The target is a DUF4468 domain-containing protein from an unclassified Acinetobacter. The site combines a largely nonpolar patch of strands with a neighbouring helix and loops carrying charged residues.

Target sequence: MRNILYLFLCMSFTLIANAAYASDINDKSEIIKKINSWLTEHVVDEFVEDKKVPQETFYSSAAINVDVMMVGQRLKYDYDRPVYVEAYDNIKWSDMKKNNNGKYLTINKENVNGFLFFKKPNIKLIKVNTYKSPRPTREVTDTIEFPLTKKVSKSEINKLELLLSQLANSK

Starting minibinder: MSEEEKDKEIKKLVKDYEKRKEKLNKKYKKKVKEAGPESKEGKKLIKEWRQKLFMALLDLVIAVRDLE

This is the structural model for those sequences.
């Protein structure tokens, strides 16, 4: 984990060589690909400038793989670097638990956020904020939180719920 | 792996991420210019561009983690 923290402190100038990392997870890989496509459409927020308070322009991003989810937020217009990043590491998707409605996905209507809850607090959450302090924080959690666009429909929420169910029941 | 070997691998991974980011920026700057940044297609392309940059960053984070 020290190397991941060091990377966030350095910030900046990176390309990923992700050559052949996961041929033996093909079914899970296809579910993850579909979830990432969903996140592209429904987490990446559109910029809306409030002309009364024009400095608050935001966008969000989220992406997952087999055991990590990353959520980022940008306070200024910057296509190539998020200024706030949360990395949820050591995820076991089979440990996702259903809420009181029998769903893996919980939506907070007020803030338009999605929540995923897990049976055990085993997720390592690393937070990096390049605006305030370069020093990342580390905590352990049983909860993943990510933003949603205000326009996400019930139909799209149900699509994500199906994909999450498939991910939780894959190996 | 020694700490020196890890440092060399991290620098290589960072350099590869920078090359991938540069390729994405060139590709999407061209596509957004052609579609018009204020058009429906241009706005969609900007969302895709941001997400692909973010996924490239995720891949770097994973690769660095896997060196441990």
């Amino acid at each position: 984990m020290r190397n991941i923290l060091y990377l966030f402190l350095c910030m900046s100038f990176t390309l990923i060589a992700n050559a052949a990392y996961a041929s033996d997870i093909n079914d899970k890989s296809e579910i993850i690909k579909k979830i990432n496509s969903w996140l592209t459409e429904h987490v990446v927020d559109e910029f809306v400038e409030d002309k009364k308070v024009p400095q608050e322009t935001f966008y969000s991003s989220a992406a997952i793989n087999v055991d990590v989810m990353m959520v980022g937020q940008r306070l200024k217009y910057d296509y190539d670097r998020p200024v706030y990043v949360e990395a949820y590491d050591n995820i076991k998707w089979s440990d996702m638990k259903k809420n009181n409605n029998g769903k893996y996905l919980t939506i907070n209507k007020e803030n338009v956020n999605g929540f995923l809850f897990f049976k055990k607090p085993n997720i390592k959450l690393i937070k990096v904020n390049t605006y305030k302090s370069p020093r990342p924080t580390r905590e352990v959690t049983d909860t993943i939180e990510f933003p949603l666009t205000k326009k996400v429909s019930k139909s799209e929420i149900n699509k994500l719920e199906l994909l999450l169910s498939q991910l939780a029941n894959s190996k | 792996m020694s700490e020196e070997e890890k440092d060399k691998e991290i620098k290589k991974l960072v350099k590869d991420y920078e090359k991938r980011k540069e390729k994405l920026n060139k590709k999407y700057k061209k596509k957004v210019k052609e579609a018009g940044p204020e058009s429906k297609e241009g706005k969609k392309l900007i969302k895709e561009w941001r997400q692909k940059l973010f996924m490239a960053l995720l891949d770097l984070v994973i690769a660095v983690r896997d060196l441990e």

The 68-residue binder docks through helix 2, where all changes lie unless placed elsewhere. Its Phe54 and Leu58 cover the strands around target Ala63 and Met70, while its Arg65 pairs with target Asp67 and Asp89. All structures and outcomes here come from prediction, not measurement.

## Mutant 1

Glu48Ile, Met55Leu and Ile62Val together rank better and give the new working design. Position 55 moves from target Asn36 to Ala63, position 48 loses its slight contact with target Thr40, and Val62 only grazes target Asn65 and Val68. The binder also shifts, so no single change can take the credit.

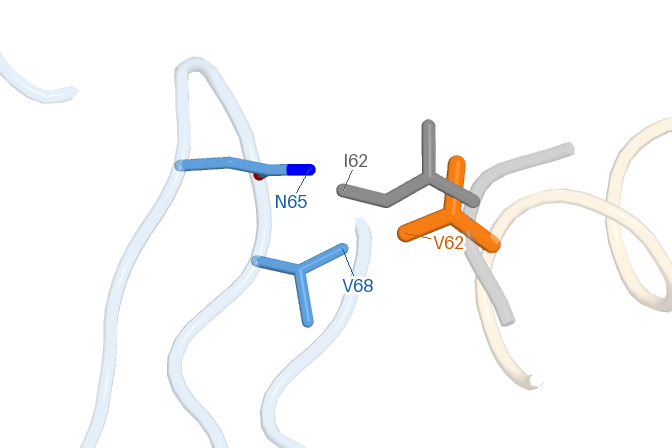
Ile62Val, with the old side chain gray, the new one orange, and target Asn65 and Val68 blue. Dashes in these pictures mark polar contacts in a single prediction; the discussion ignores those that don't recur across predictions.

## Mutant 2

Lys47Leu, Gln51Ser and Arg65Asn are predicted to be strongly deleterious. The old residues hydrogen-bond to target Glu41, Ser61 and Ala62 and form salt bridges with Asp67 and Asp89. The mutant cannot be placed reliably, perhaps because these polar anchors are lost.

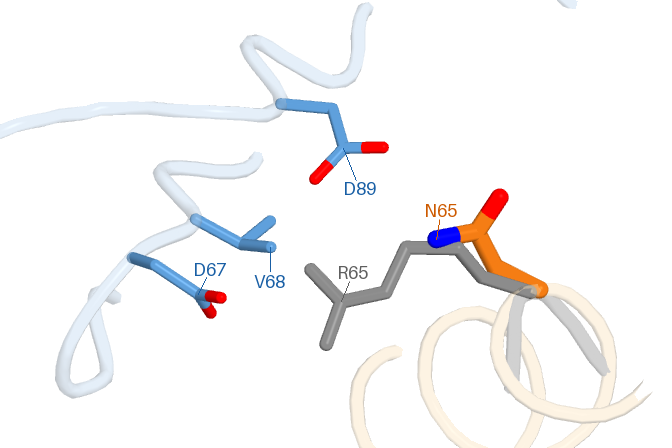
Arg65Asn overlaid on the earlier pose, with target Asp67, Val68 and Asp89.

## Mutant 3

With Asn25Trp in helix 1, Leu58Val and Arg65Met, the modelled interaction gets much weaker. No dependable docking emerges. Valine may underfill Leu58's place against target Ala63, Ile64, Val68 and Met70, and methionine cannot replace Arg65's charge.

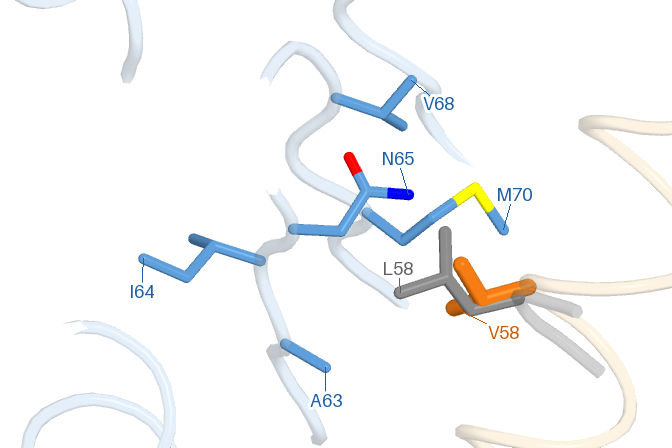
Leu58Val among target Ala63, Ile64, Val68 and Met70.

## Mutant 4

Lys29Asn in helix 1, Ile46Val and Arg65Glu rank far worse. Of the old residues, only Arg65 steadily contacts the target. Repulsion between glutamate and target Asp67 and Asp89 is a likely cause, though the new geometry is uncertain.

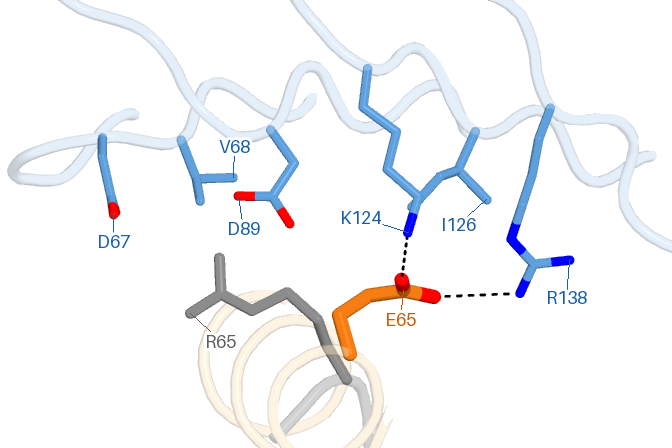
Arg65Glu near target Asp67, Asp89 and Arg138.

## Mutant 5

The predicted effect of Lys29Glu in helix 1, Lys47Gln and Ile48Phe is negative. Position 47 moves its hydrogen bond from the backbone of target Glu41 to that of Thr40, and binder Phe48 settles against the same threonine as the pose shifts. These contacts do not clearly explain the decline.

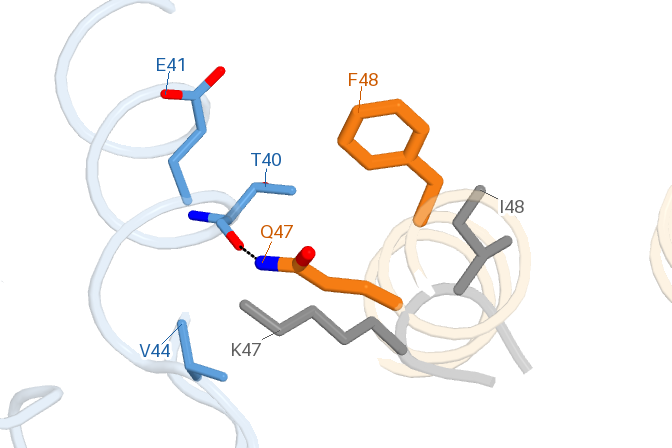
Lys47Gln and Ile48Phe beside target Thr40, Glu41 and Val44.

## Mutant 6

Arg50Gln, Gln51Lys and Leu55Ile are expected to reduce affinity sharply. In the working design, Arg50 lies against target Tyr59 and Tyr77, Gln51 hydrogen-bonds to target Ser61 and Ala62, and Leu55 meets target Ala63. The mutant's placement is unresolved, but lysine cannot accept hydrogen bonds as glutamine does, which may contribute.

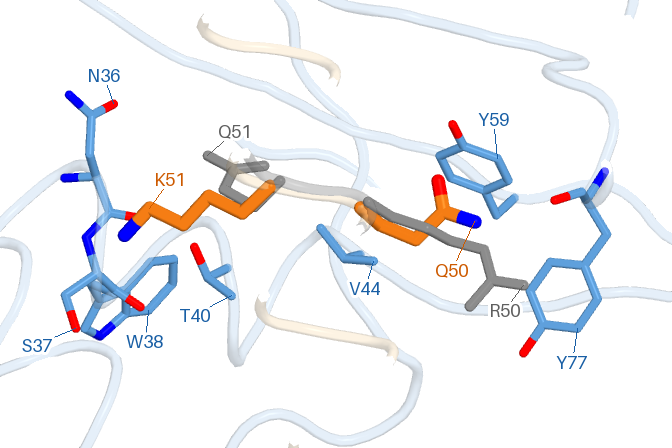
Arg50Gln and Gln51Lys overlaid on the earlier pose, with target Thr40, Tyr59 and Tyr77.

## Mutant 7

Gln51Phe, Phe54Ile and Leu57Tyr rank far worse, with no trustworthy model of the complex. Phenylalanine cannot make Gln51's hydrogen bonds, and isoleucine probably fits less well than Phe54's flat ring over target Ala62, Ala63 and Gly72. The effect at 57, previously against target Met70, cannot be separated out.

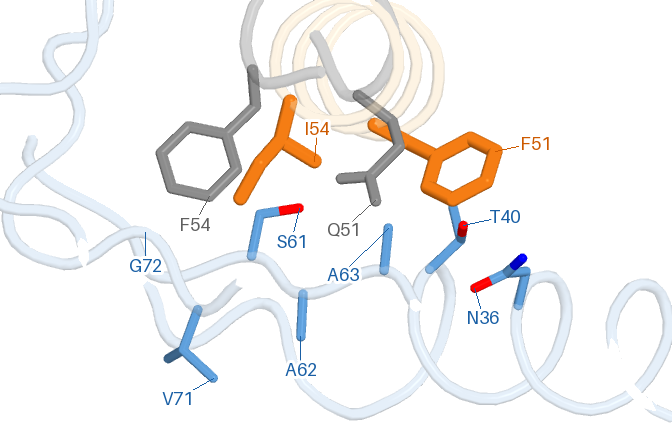
Phe54Ile and Gln51Phe with target Thr40, Ser61, Ala62 and Gly72.

## Mutant 8

Leu24Ile in helix 1, Ile46Lys, Leu55Ile and Leu58Met are predicted to be beneficial, and all are carried forward. Met58 keeps leucine's partners, target Ala63, Ile64, Val68 and Met70, while Ile55 loosens its contact with target Ala63. Positions 24 and 46 stay off the interface. Flexible methionine may suit the shifted pose, but the contacts show no obvious gain.

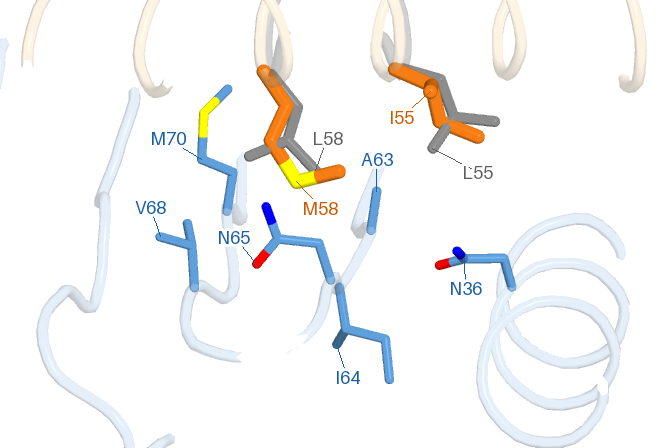
Leu58Met and Leu55Ile with target Asn36, Ala63, Val68 and Met70.

## Mutant 9

Phe54Leu, Leu57Met and Arg65Lys weaken the modelled interaction. Lys65 preserves the salt bridges and Met57 adds target Val85, but Leu54 no longer reaches target Val71 and Gly72. Reduced coverage of the strands is the likeliest cause, despite new polar contacts elsewhere.

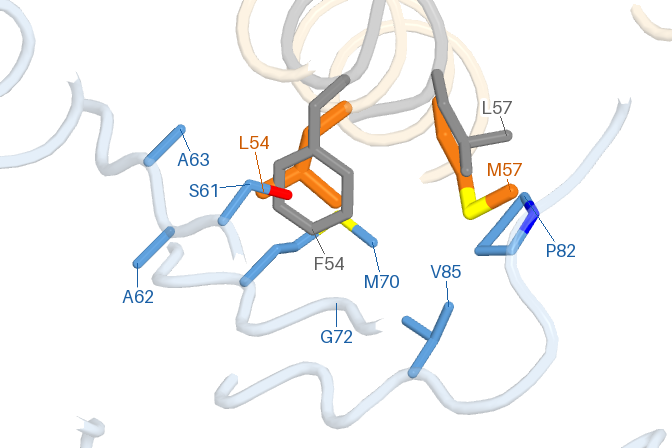
Phe54Leu and Leu57Met with target Ala63, Met70, Gly72 and Val85.

## Mutant 10

For Arg50Tyr, Phe54Pro, Leu57Ser and Arg65Glu, the predicted effect is strongly negative. The binding mode is uncertain, and there are several suspects. Proline removes the central ring and tends to break helices, serine offers target Met70 and Pro82 little surface, and glutamate would face the target's aspartates.

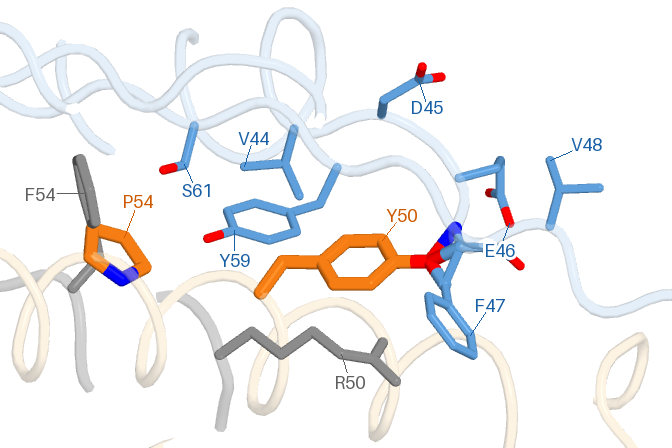
Phe54Pro and Arg50Tyr near target Asp45, Tyr59 and Ser61.

## Mutant 11

Val14Glu in helix 1, Leu57Tyr and Glu68Gln at the C-terminus are expected to enhance affinity, and they join the working design. Tyr57 retains target Met70 and Pro82 and adds Arg81, although binder Met58 loses target Val68. The larger ring plausibly helps by reaching the target loop. The other changes make no steady contact but could contribute indirectly.

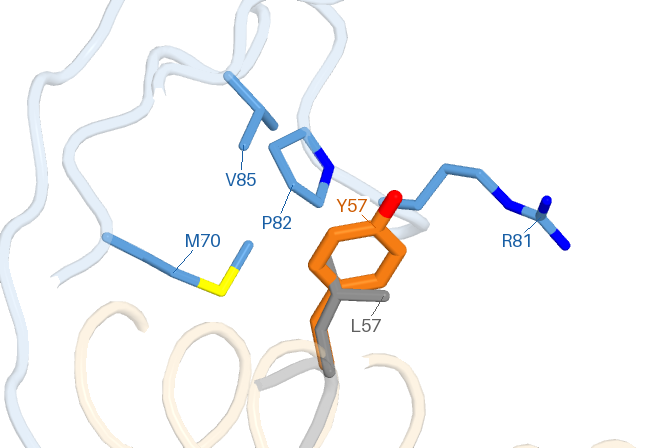
Leu57Tyr with target Met70, Arg81, Pro82 and Val85.

## Mutant 12

Ile48Phe, Arg50Glu, Gln51Glu and Ile55Ser rank far worse. No reliable complex is predicted. Reversing Arg50's charge would break its salt bridge with target Asp45, and glutamate cannot donate a hydrogen bond to the backbone of target Ala62 as Gln51 can. The two isoleucines make only glancing contacts beforehand.

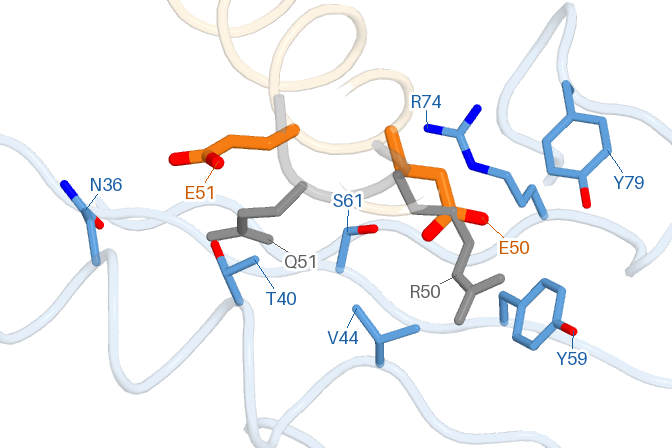
Arg50Glu and Gln51Glu with target Thr40, Tyr59, Ser61 and Arg74.

## Mutant 13

The modelled interaction gets much weaker with Ile48Leu, Gln51Asn, Tyr57Lys and Met58Phe. The shorter Asn51 loses the bond to target Ala62, Lys57 gives up target Arg81 and Pro82, and Phe58 trades target Ala63 for Asn65 and Val68. Binder Lys21 also loses its salt bridge to target Asp80, so the damage may be cumulative.

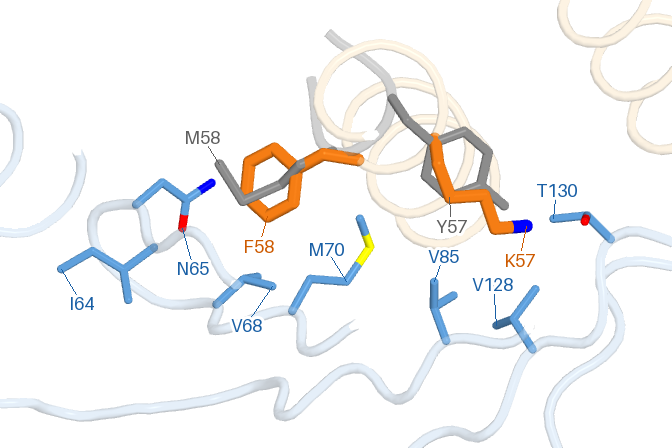
Met58Phe and Tyr57Lys with target Ile64, Asn65, Val68 and Met70.

## Mutant 14

Trp49Tyr, Phe54Trp and Arg65Tyr are predicted to be highly deleterious. Trp54 keeps phenylalanine's partners and adds target Arg74 and a backbone hydrogen bond to target Met70. However, Tyr49 only brushes target Tyr79, and Tyr65 leaves the aspartates for target Ile126, Pro136 and Arg138. The shifted pose also brings binder Asp66 near target Asp89, so poorer charge matching may outweigh the extra packing.

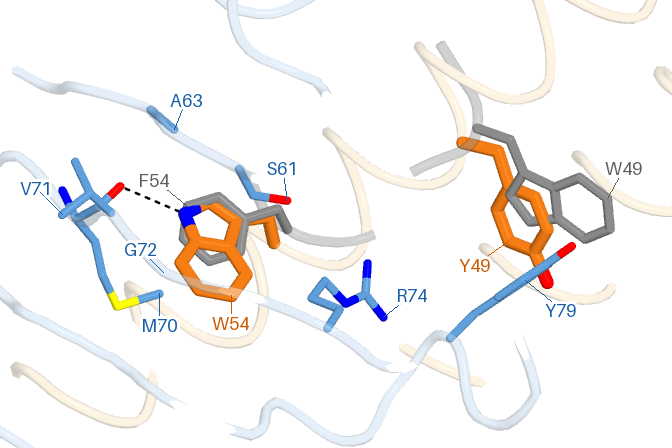
Phe54Trp and Trp49Tyr with target Met70, Arg74 and Tyr79.

## Mutant 15

Phe54Gln, Ile55Glu and Tyr57Phe are expected to reduce affinity greatly. The new contacts cannot be trusted, but putting polar side chains where Phe54 and Ile55 face target Ala63 and its neighbours probably carries a desolvation cost.

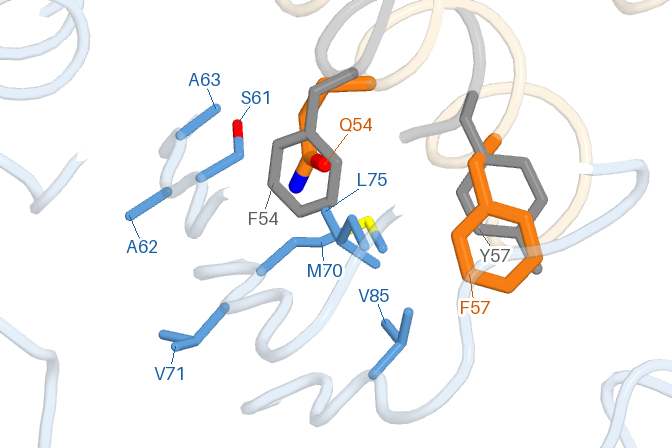
Phe54Gln and Tyr57Phe with target Ala63, Met70, Val71 and Val85.

## Mutant 16

Tyr17Phe in helix 1, Trp49Tyr and Met58Arg rank far worse. As the binder shifts, position 49 moves from target Tyr79 to Tyr77. Arg58 keeps target Met70 and hydrogen-bonds to the backbone of target Ile64, but loses methionine's packing there and against target Ala63. A charge probably suits this nonpolar patch poorly.

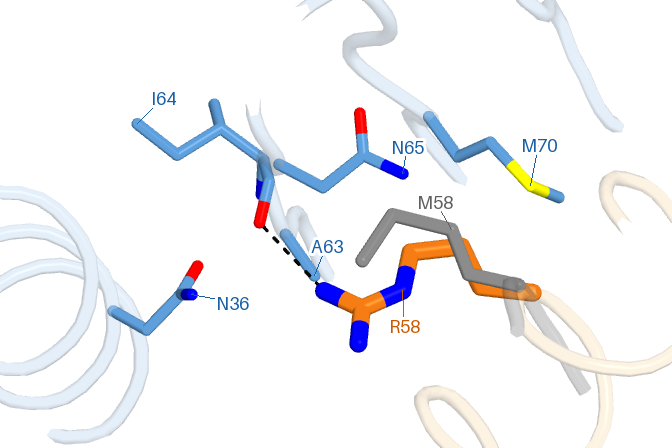
Met58Arg with target Ala63, Ile64 and Met70.

## Mutant 17

Lys21Tyr in helix 1, Lys47Arg and Tyr57Phe are predicted to be neutral, so the working design stays. Position 21 loses its salt bridge with target Asp80 while Arg47 gains one with target Asp45, which may compensate. Phe57 contacts target Leu5 instead of Met70, Arg81 and Pro82.

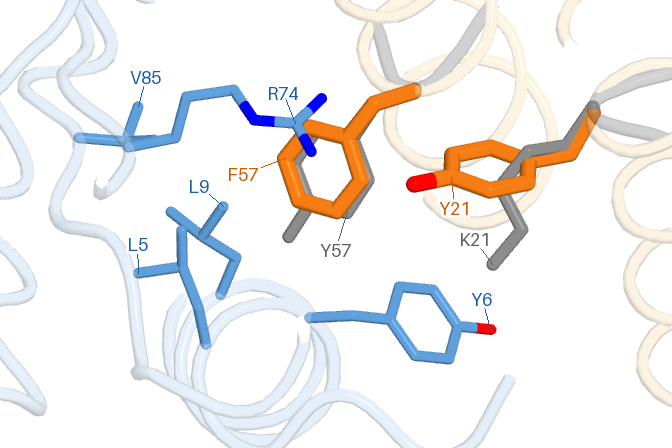
Tyr57Phe and Lys21Tyr, with the old binder overlaid on the new pose, near target Leu5, Arg74 and Val85.

## What the predictions favor

The best design is mutant 11, which builds on mutants 1 and 8. It ranks far better than the start, and its interface is predicted with confidence.

Final sequence: MSEEEKDKEIKKLEKDYEKRKEKINKKYKKKVKEAGPESKEGKKLKKIWRQKLFIAYMDLVVAVRDLQ

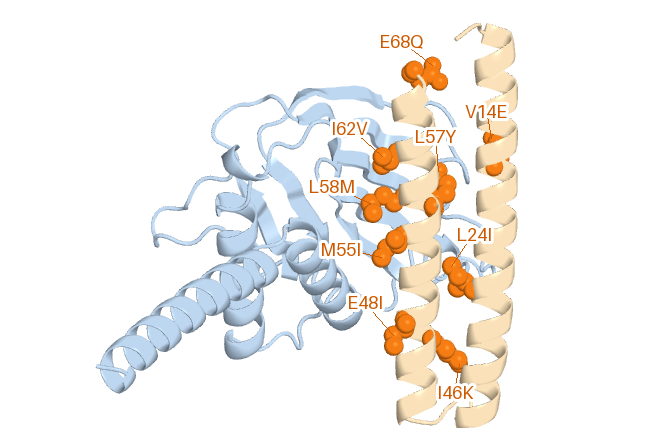
The final complex, with the target pale blue, the binder pale orange and side chains that differ from the start as orange spheres.

Every mutant combines changes, so preferences at single positions are inferences. The predictions favor a helix with a nonpolar centre: Phe54 over the small residues of the target's strands, methionine or leucine at 58, and Val61 and Val62 against target Met70 and Val68. Tyr57, Trp49 and Leu53 extend this face to the target loop from Tyr79 to Pro82.

Around that centre, they favor a positive residue at 65 for target Asp67 and Asp89, Gln51 for the backbone of target Ala62, and Arg50 beside target Asp45 and Tyr59. Binder Lys21 pairs with target Asp80 but appears more replaceable.

They disfavor combinations that remove or reverse the charge at 50 or 65, replace Gln51 or Phe54, or put a small, aromatic or charged residue at 58. Extra contacts do not appear to make up for losing these anchors.